Mutational analysis of a minibinder against a mandelate racemase family protein

The target was a bacterial mandelate racemase/muconate lactonizing enzyme C-terminal domain-containing protein.

Target sequence: MRDMGFRQMKMQCGSEPSVAASIERVRVMREAIGPDVDLMCDINQLWSVNHAIEVGRRIEPYHLYWLEDPVAHDDYTGLARVADALTTPIAAGEYHYGVVPFRHLLEARSIDIVMIDLLRVGGITQWMKVAGMAEAFNLPVVSHLVPEVHVHLVAAIPNGLTVEYMPWTLRLFVETPALEGGQLVVPKTPGLGLAFDPAAIKRYQVG

Starting sequence of the 79-residue minibinder: GIRRYERIFTNYDLGAIYTLFAEQEGDKFTFTVIAKSEKYKKPTVVKFKVERDDPMMTVDDIFLFVLLMARYAVPQKNQ

Backbone model:
């Protein structure tokens, strides 16, 4: 990814055997990518509130762009405690189904960055409703997975921050968004500019 | 052992509900997807086999990957 023009890197954390191990992994990654690359850390809900605060405070010198899902996704008040204790922005939302949990996140002040999964939230209309709520709370929105669709959605809203680029679903499409100067480019092809690749899907379908 | 999972996804733009059943053995997943719309009496069933090939993929990421394929494989009729 380094030589592909990316200016953002996300690491998965949370399974380390100790606080010290977690800090060391972040330090090593920051040193490897340099100070000018945005670094995100995704915990996938593995930490308790107190652990998230302890590690979060000790990794602040490494300037994370965001800390993602540090605790259970439905612990709205716990997330709020973590967000209040840290200067690092807290990102969450990808685990939530439908629109209502995002109201809970916003009202509890659980998060600094609203991360929306298109498939879990229930489609484009629901995604746009959540983005509108986030705008009303003066919070930025990011996407979870499926960059092929999310590039359009994030570009279409005033509070879009970035698109999560995970290449796992790219293999299912004929055309994909291009990277230019470290940024995803919205395709100019009419509609979403996407078509499924039937041959790719048939390799997985068995019935 | 074999681990089993169930996830339910609603697409409000299509008026469709997808129930995904997965059986996991190691990195190998077998999915049964049942797609329903209130407009149709018969659900559509499609099946997938997926092997996790990136250690960063969570089980939930694999569910989302399969759901994306299911939306292609299940015809969407809102008539």

All structures and binding outcomes described here were predicted by computation, and none was measured.

The mutation E38D was predicted to be neutral for binding. Position 38 lay in a binder loop, where neither glutamate nor the shorter aspartate made lasting contact with the target. The parent sequence, at this stage the starting design, was kept.

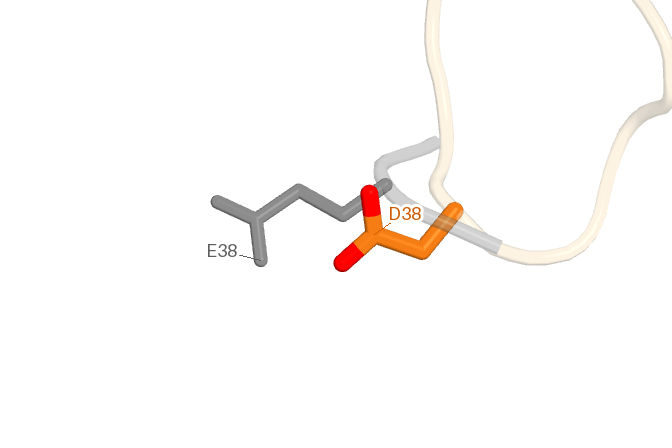
E38D, with no target residue near enough to draw; close-ups show old side chains in gray, new ones in orange and target residues in blue. These views use one predicted model apiece and draw its polar contacts as dashes; a bond that most other predictions lack is treated as absent in the text.

According to the prediction, the F9Y mutant bound no differently from the parent sequence. Phe9, on the binder's first strand, rested against target Tyr97 and Arg120, whereas tyrosine kept only the Tyr97 contact. The added hydroxyl brought no evident benefit and was not retained.

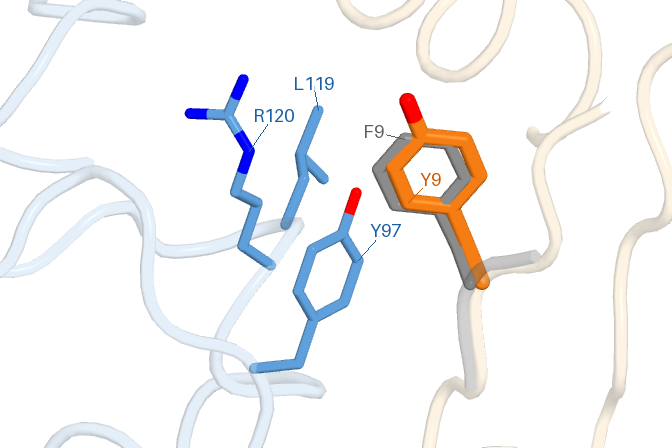
F9Y with target Tyr97, Leu119 and Arg120.

With D13F, the binder was expected to engage the target far less readily. In the parent, the loop residue Asp13 had hydrogen-bonded to the backbone of target Ile124 and Thr125 and to the Thr125 side chain. A carboxylate suits the exposed amide groups at the start of a helix, and a phenyl ring cannot replace it there. The mutant could not be placed reliably on the target, probably because this anchor was lost.

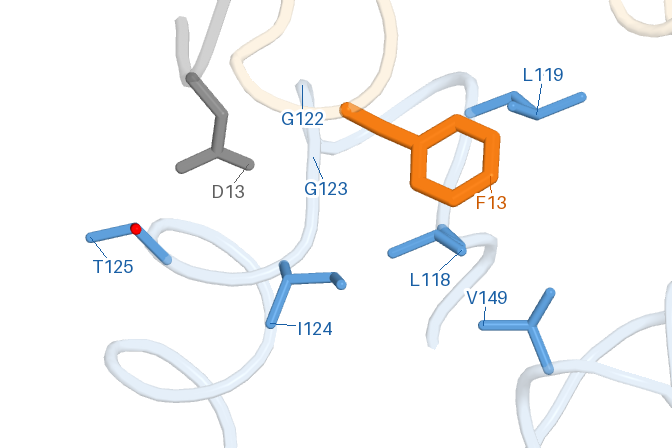
D13F overlaid on the parent pose, near target Gly123, Ile124 and Thr125.

The affinity of R7F+Y12N+F65V was estimated to be far below that of the parent. Binder Arg7 had only grazed target Tyr97, but Tyr12 had lain against Gly122 and Gln126, with a backbone hydrogen bond to Gly122. Phe65, on the binder helix, had sat among target Trp168, Thr169, Arg171, Leu172 and Tyr204. Removing the aromatic rings plausibly cost much buried surface, although no dependable complex emerged and the mutations could not be judged separately.

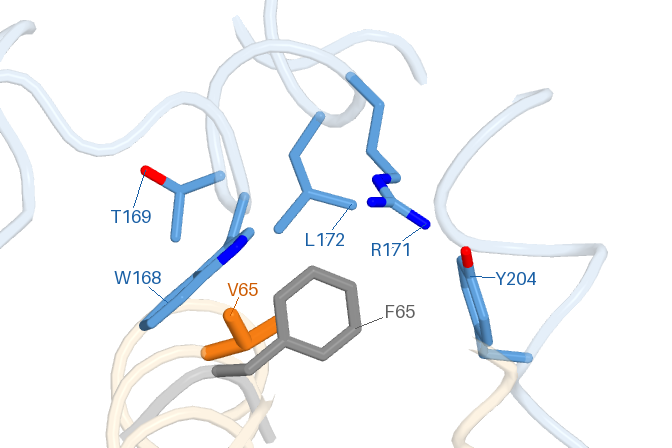
F65V overlaid on the parent pose, among target Trp168, Thr169, Arg171, Leu172 and Tyr204.

The combination N11Q+F48W+M69F was predicted to be strongly destabilizing for binding. Binder Asn11 had been marginal to the interface, whereas Phe48 had contacted target Tyr204 and Gln205, and Met69 had met Leu172, Ile201 and Tyr204. Larger rings at both positions may have crowded the surface around Tyr204, but the mutant's placement was too uncertain to show this.

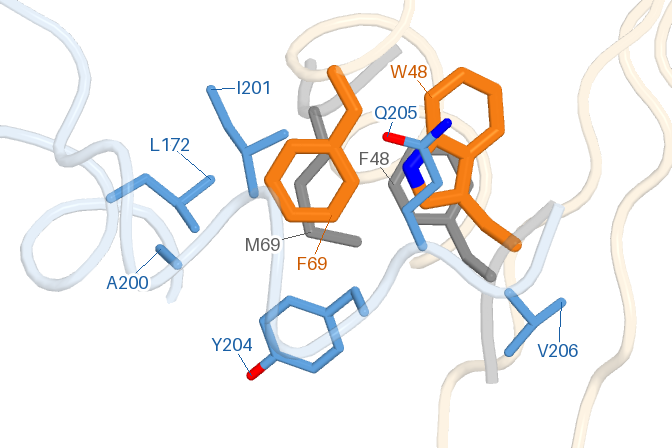
M69F and F48W with target Leu172, Ile201, Tyr204 and Gln205.

In the prediction, Y12N+L64R bound worse than the parent and adopted no well-defined position. Besides removing the binder's Tyr12 ring, it replaced a helix leucine that had leaned on target Leu119 and Arg120. A positive charge beside Arg120 could be repulsive, though either mutation might have accounted for the decline.

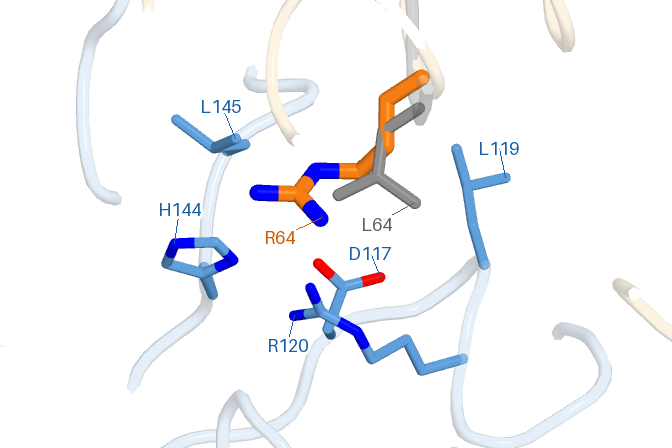
L64R with target Asp117, Leu119, Arg120 and Leu145.

Carrying F48H+M56F, the binder was predicted to associate much less readily. Histidine offered a smaller, more polar ring to target Tyr204 and Gln205, while phenylalanine stiffened the side chain at loop position 56, where methionine had touched target Gln12 and bonded to it through the backbone. No trustworthy pose was obtained to distinguish these effects.

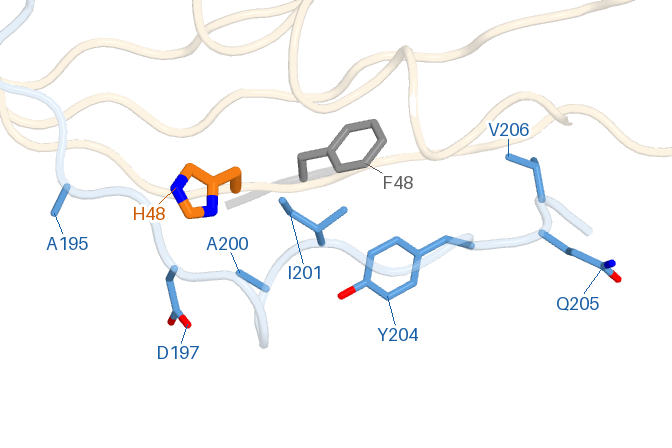
F48H with target Ile201, Tyr204, Gln205 and Val206.

For Y12Q+D61V+L67H, the estimated affinity was far lower than the parent's. The binder's Tyr12 ring was again removed, Asp61 lost its charge beside target Leu145 and Trp168, and Leu67 gave way to a polar residue against target Leu119. Several contacts were thus disturbed at once, and the resulting complex was too uncertain to interpret.

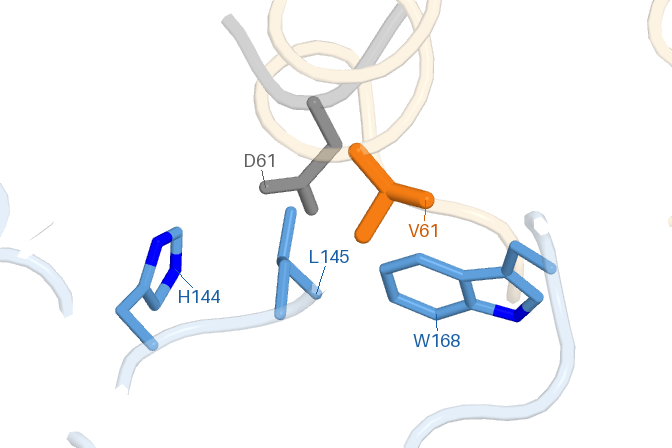
D61V overlaid on the parent pose, near target His144, Leu145 and Trp168.

The pair N11L+T58Y was computed to be destabilizing for binding, and its pose was unreliable. Binder Asn11 had only brushed target Gly122, and the loop residue Thr58 had no persistent partner, so the parent's contacts did not explain the result. None of the mutations up to this point was retained.

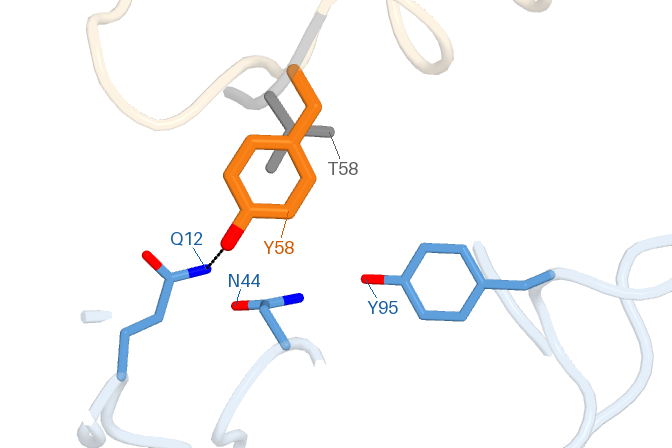
T58Y with target Gln12, Asn44 and Tyr95.

According to the prediction, E38D+L64D+M69I bound far better than the parent. Binder Asp64 formed a salt bridge with target Arg120, taking over from binder Asp60, and lay against Leu119 and Leu145, although it also approached the like-charged Asp117. Asp60 now hydrogen-bonded to target Tyr97 and, through the backbone, to Arg120, while binder Phe9 gained contact with Leu119. Ile69 preserved the hydrophobic contacts of methionine with target Leu172, Ile201 and Tyr204, and Asp38 remained out of contact. Since E38D alone had been neutral, the gain probably came from the helix mutations. Charge pairing at position 64 was an attractive explanation, but it was not isolated from M69I. This mutant became the parent sequence.

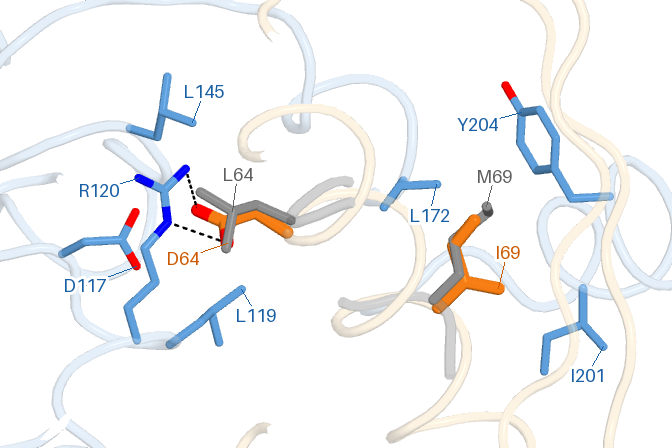
L64D and M69I with target Asp117, Leu119, Arg120, Leu172, Ile201 and Tyr204.

With F9L+K47N+I69L, the binder was expected to bind less readily than the new parent. Leu9 still reached target Tyr97 but no longer Leu119 or Arg120, and Leu69 lost target Ile201. Asn47 maintained the backbone hydrogen bonds from the binder's fourth strand to target Val206 and Gly207, which do not require a particular side chain. Poorer packing at positions 9 and 69 therefore seemed the likelier cause, and the parent was kept.

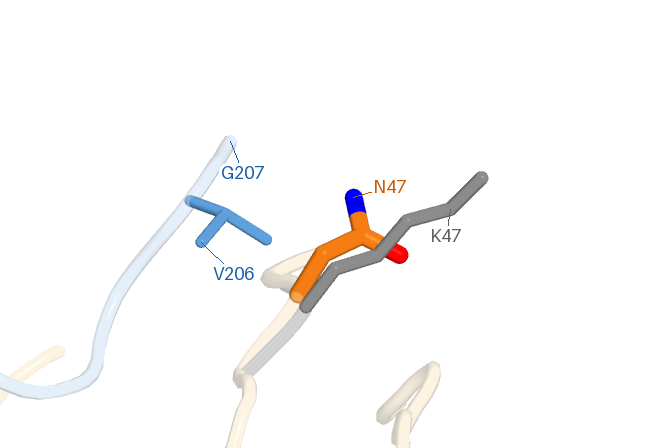
K47N with target Val206 and Gly207.

The affinity of F9Y+A73V was estimated to exceed that of the parent. Binder Tyr9 matched the contacts of phenylalanine with target Tyr97, Leu119 and Arg120. Further along the chain, Val73 met target Gln205 where alanine had touched Ile201, and the neighbouring binder residue Tyr72 gained contact with Pro198 and Ile201. The earlier neutrality of F9Y pointed towards the larger side chain at position 73, but that test had used a different parent, so the attribution remained tentative. Both mutations were carried forward.

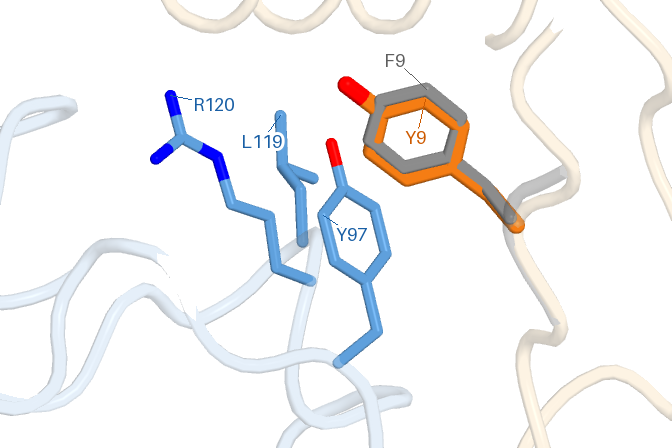
F9Y with target Tyr97, Leu119 and Arg120.

The combination F65L+Y72V was predicted to destabilize binding severely. Binder Leu65 retained target Thr169 and Leu172 but lost Trp168, Arg171 and Tyr204, and Val72 kept Phe196 and Ile201 but fell short of Pro198. Hydrogen bonds from binder Asp54 to target Trp168 and from Asp60 to Tyr97 also disappeared. Hydrophobicity alone was apparently insufficient on this face of the helix, where broad rings spanned more of the target.

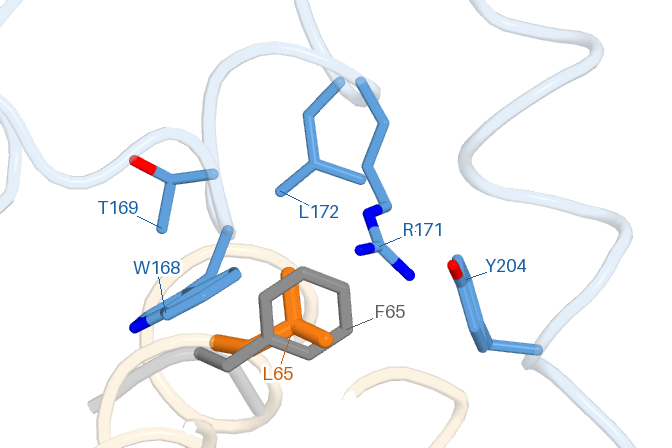
F65L with target Trp168, Thr169, Arg171, Leu172 and Tyr204.

The prediction had F65V+L67H binding worse than the parent. Binder His67 still contacted target Leu119, as leucine had, but Val65 merely skimmed Trp168 and Thr169. The emptied space at position 65 was the more visible defect, consistent with the decline in every mutant that shrank Phe65, although that change was never made alone.

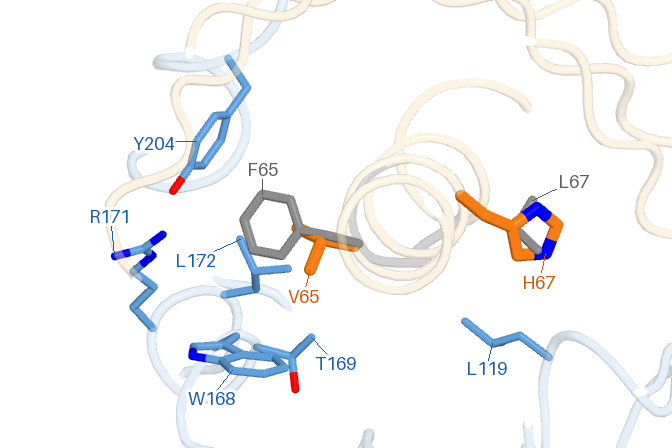
F65V and L67H with target Leu119, Trp168, Thr169 and Leu172.

Given D64R+L67Q+I69L, the binder was modelled as binding far less readily, with no reliable placement. Arginine reversed the binder charge that had paired with target Arg120, glutamine put a polar group against Leu119, and leucine at position 69 had previously failed to reach Ile201. Repulsion from Arg120 would fit both mutants containing Arg64, though the other mutations may have contributed. The parent was unchanged.

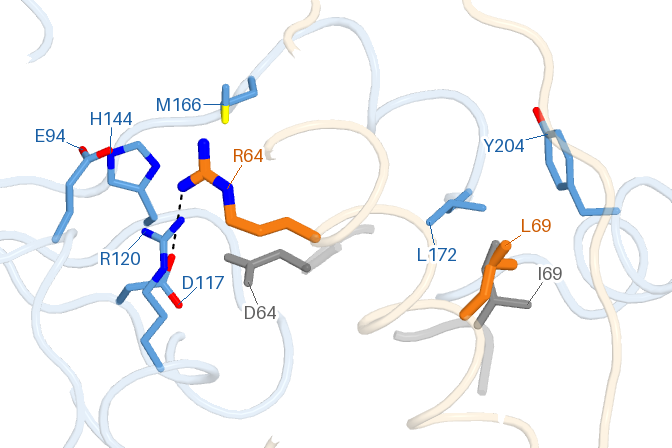
D64R and I69L with target Glu94, Asp117, Arg120, Leu172 and Tyr204.

The R71I mutant had a higher estimated affinity than the parent. Both arginine and isoleucine at this binder helix position made only glancing contact with target Leu119, so the contacts did not account for the gain. Removing a positive charge near a hydrophobic residue may have helped. The mutation was incorporated into the parent sequence.

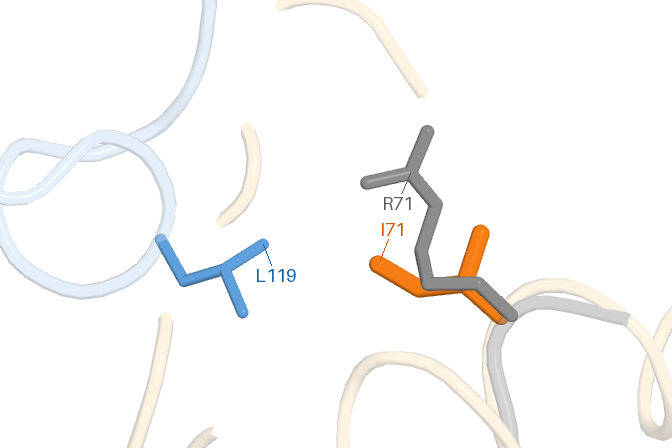
R71I with target Leu119.

The combination K47Y+D64N+K77E was computed to be strongly destabilizing for binding. Binder Tyr47 preserved the backbone pairing with target Val206 and Gly207, and Glu77 gained a hydrogen bond to Gln205, which lysine had scarcely reached. Asn64 hydrogen-bonded to target Asp117 but lost the salt bridge with Arg120. The bond from binder Asp60 to target Tyr97 and the contact of Ile69 with Ile201 were lost as well. By inference, pairing with Arg120 mattered more than relieving the repulsion from Asp117, though D64N was not tested alone.

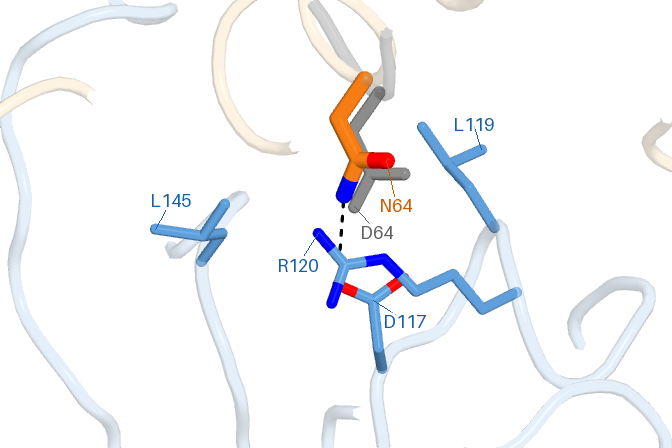
D64N with target Asp117, Leu119, Arg120 and Leu145.

According to the prediction, M57Q+D61E bound far worse than the parent. Binder Gln57 stayed against target Trp168, as methionine had, but was more polar. In the parent, Asp61 had formed a salt bridge with target Arg120, despite lying near Glu94, and the longer glutamate paired with target Arg2 instead. Binder Asp60 lost its bond to Tyr97, and Met56 its contact with Trp168. The arrangement around Arg120 may thus have depended on side-chain length as well as charge, although M57Q could have shared responsibility. Neither mutation was retained.

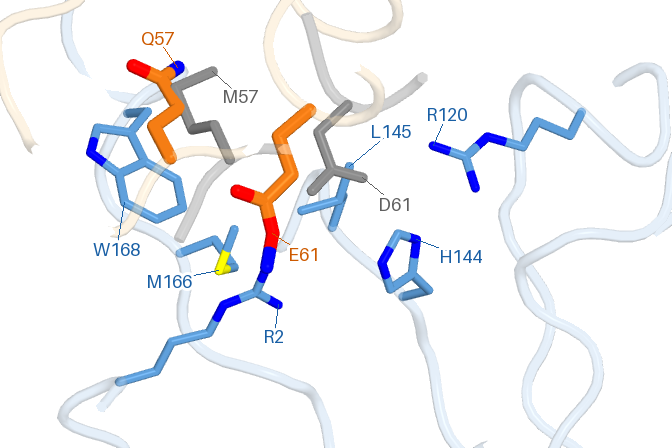
D61E and M57Q with target Arg2, Arg120, Leu145 and Trp168.

The best design overall combined F9Y+E38D+L64D+M69I+R71I+A73V. It had a confidently modelled interface and was predicted to bind far better than the starting design.

Final sequence: GIRRYERIYTNYDLGAIYTLFAEQEGDKFTFTVIAKSDKYKKPTVVKFKVERDDPMMTVDDIFDFVLLIAIYVVPQKNQ

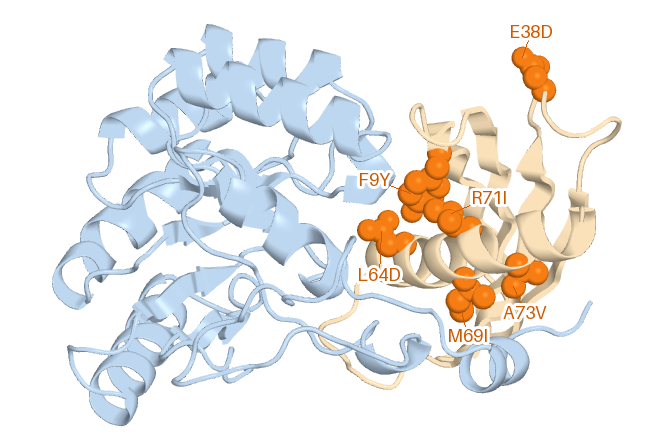
The final complex, with the target in pale blue, the binder in pale orange and the side chains that differ from the start as orange spheres.

Taken together, the predictions favored a binder helix with an acidic part and a hydrophobic part. Aspartates at binder positions 61 and 64 paired with target Arg120, supported by Asp60 at Tyr97. Phe65, Leu68, Ile69 and Tyr72 covered the target surface formed by Trp168, Leu172, Phe173, Phe196, Ile201 and Tyr204, with Val73 reaching Gln205. Outside the helix, the favored binder residues were an aromatic at position 9, Tyr12 against target Gly122, Asp13 at the backbone of Ile124 and Thr125, and Phe48 within a strand paired to target Tyr204, Val206 and Gly207. Isoleucine was preferred to arginine at binder position 71, for reasons that remained unclear.

The predictions argued most directly against replacing binder Asp13 with a bulky nonpolar residue. On the weaker evidence of combined mutations, they also disfavored shrinking the aromatics at binder positions 9, 12, 65 and 72, exchanging Phe48 for other rings, placing leucine or phenylalanine at 69, introducing polar residues at 67, and lengthening, neutralizing or reversing the acidic side chains that faced target Arg120.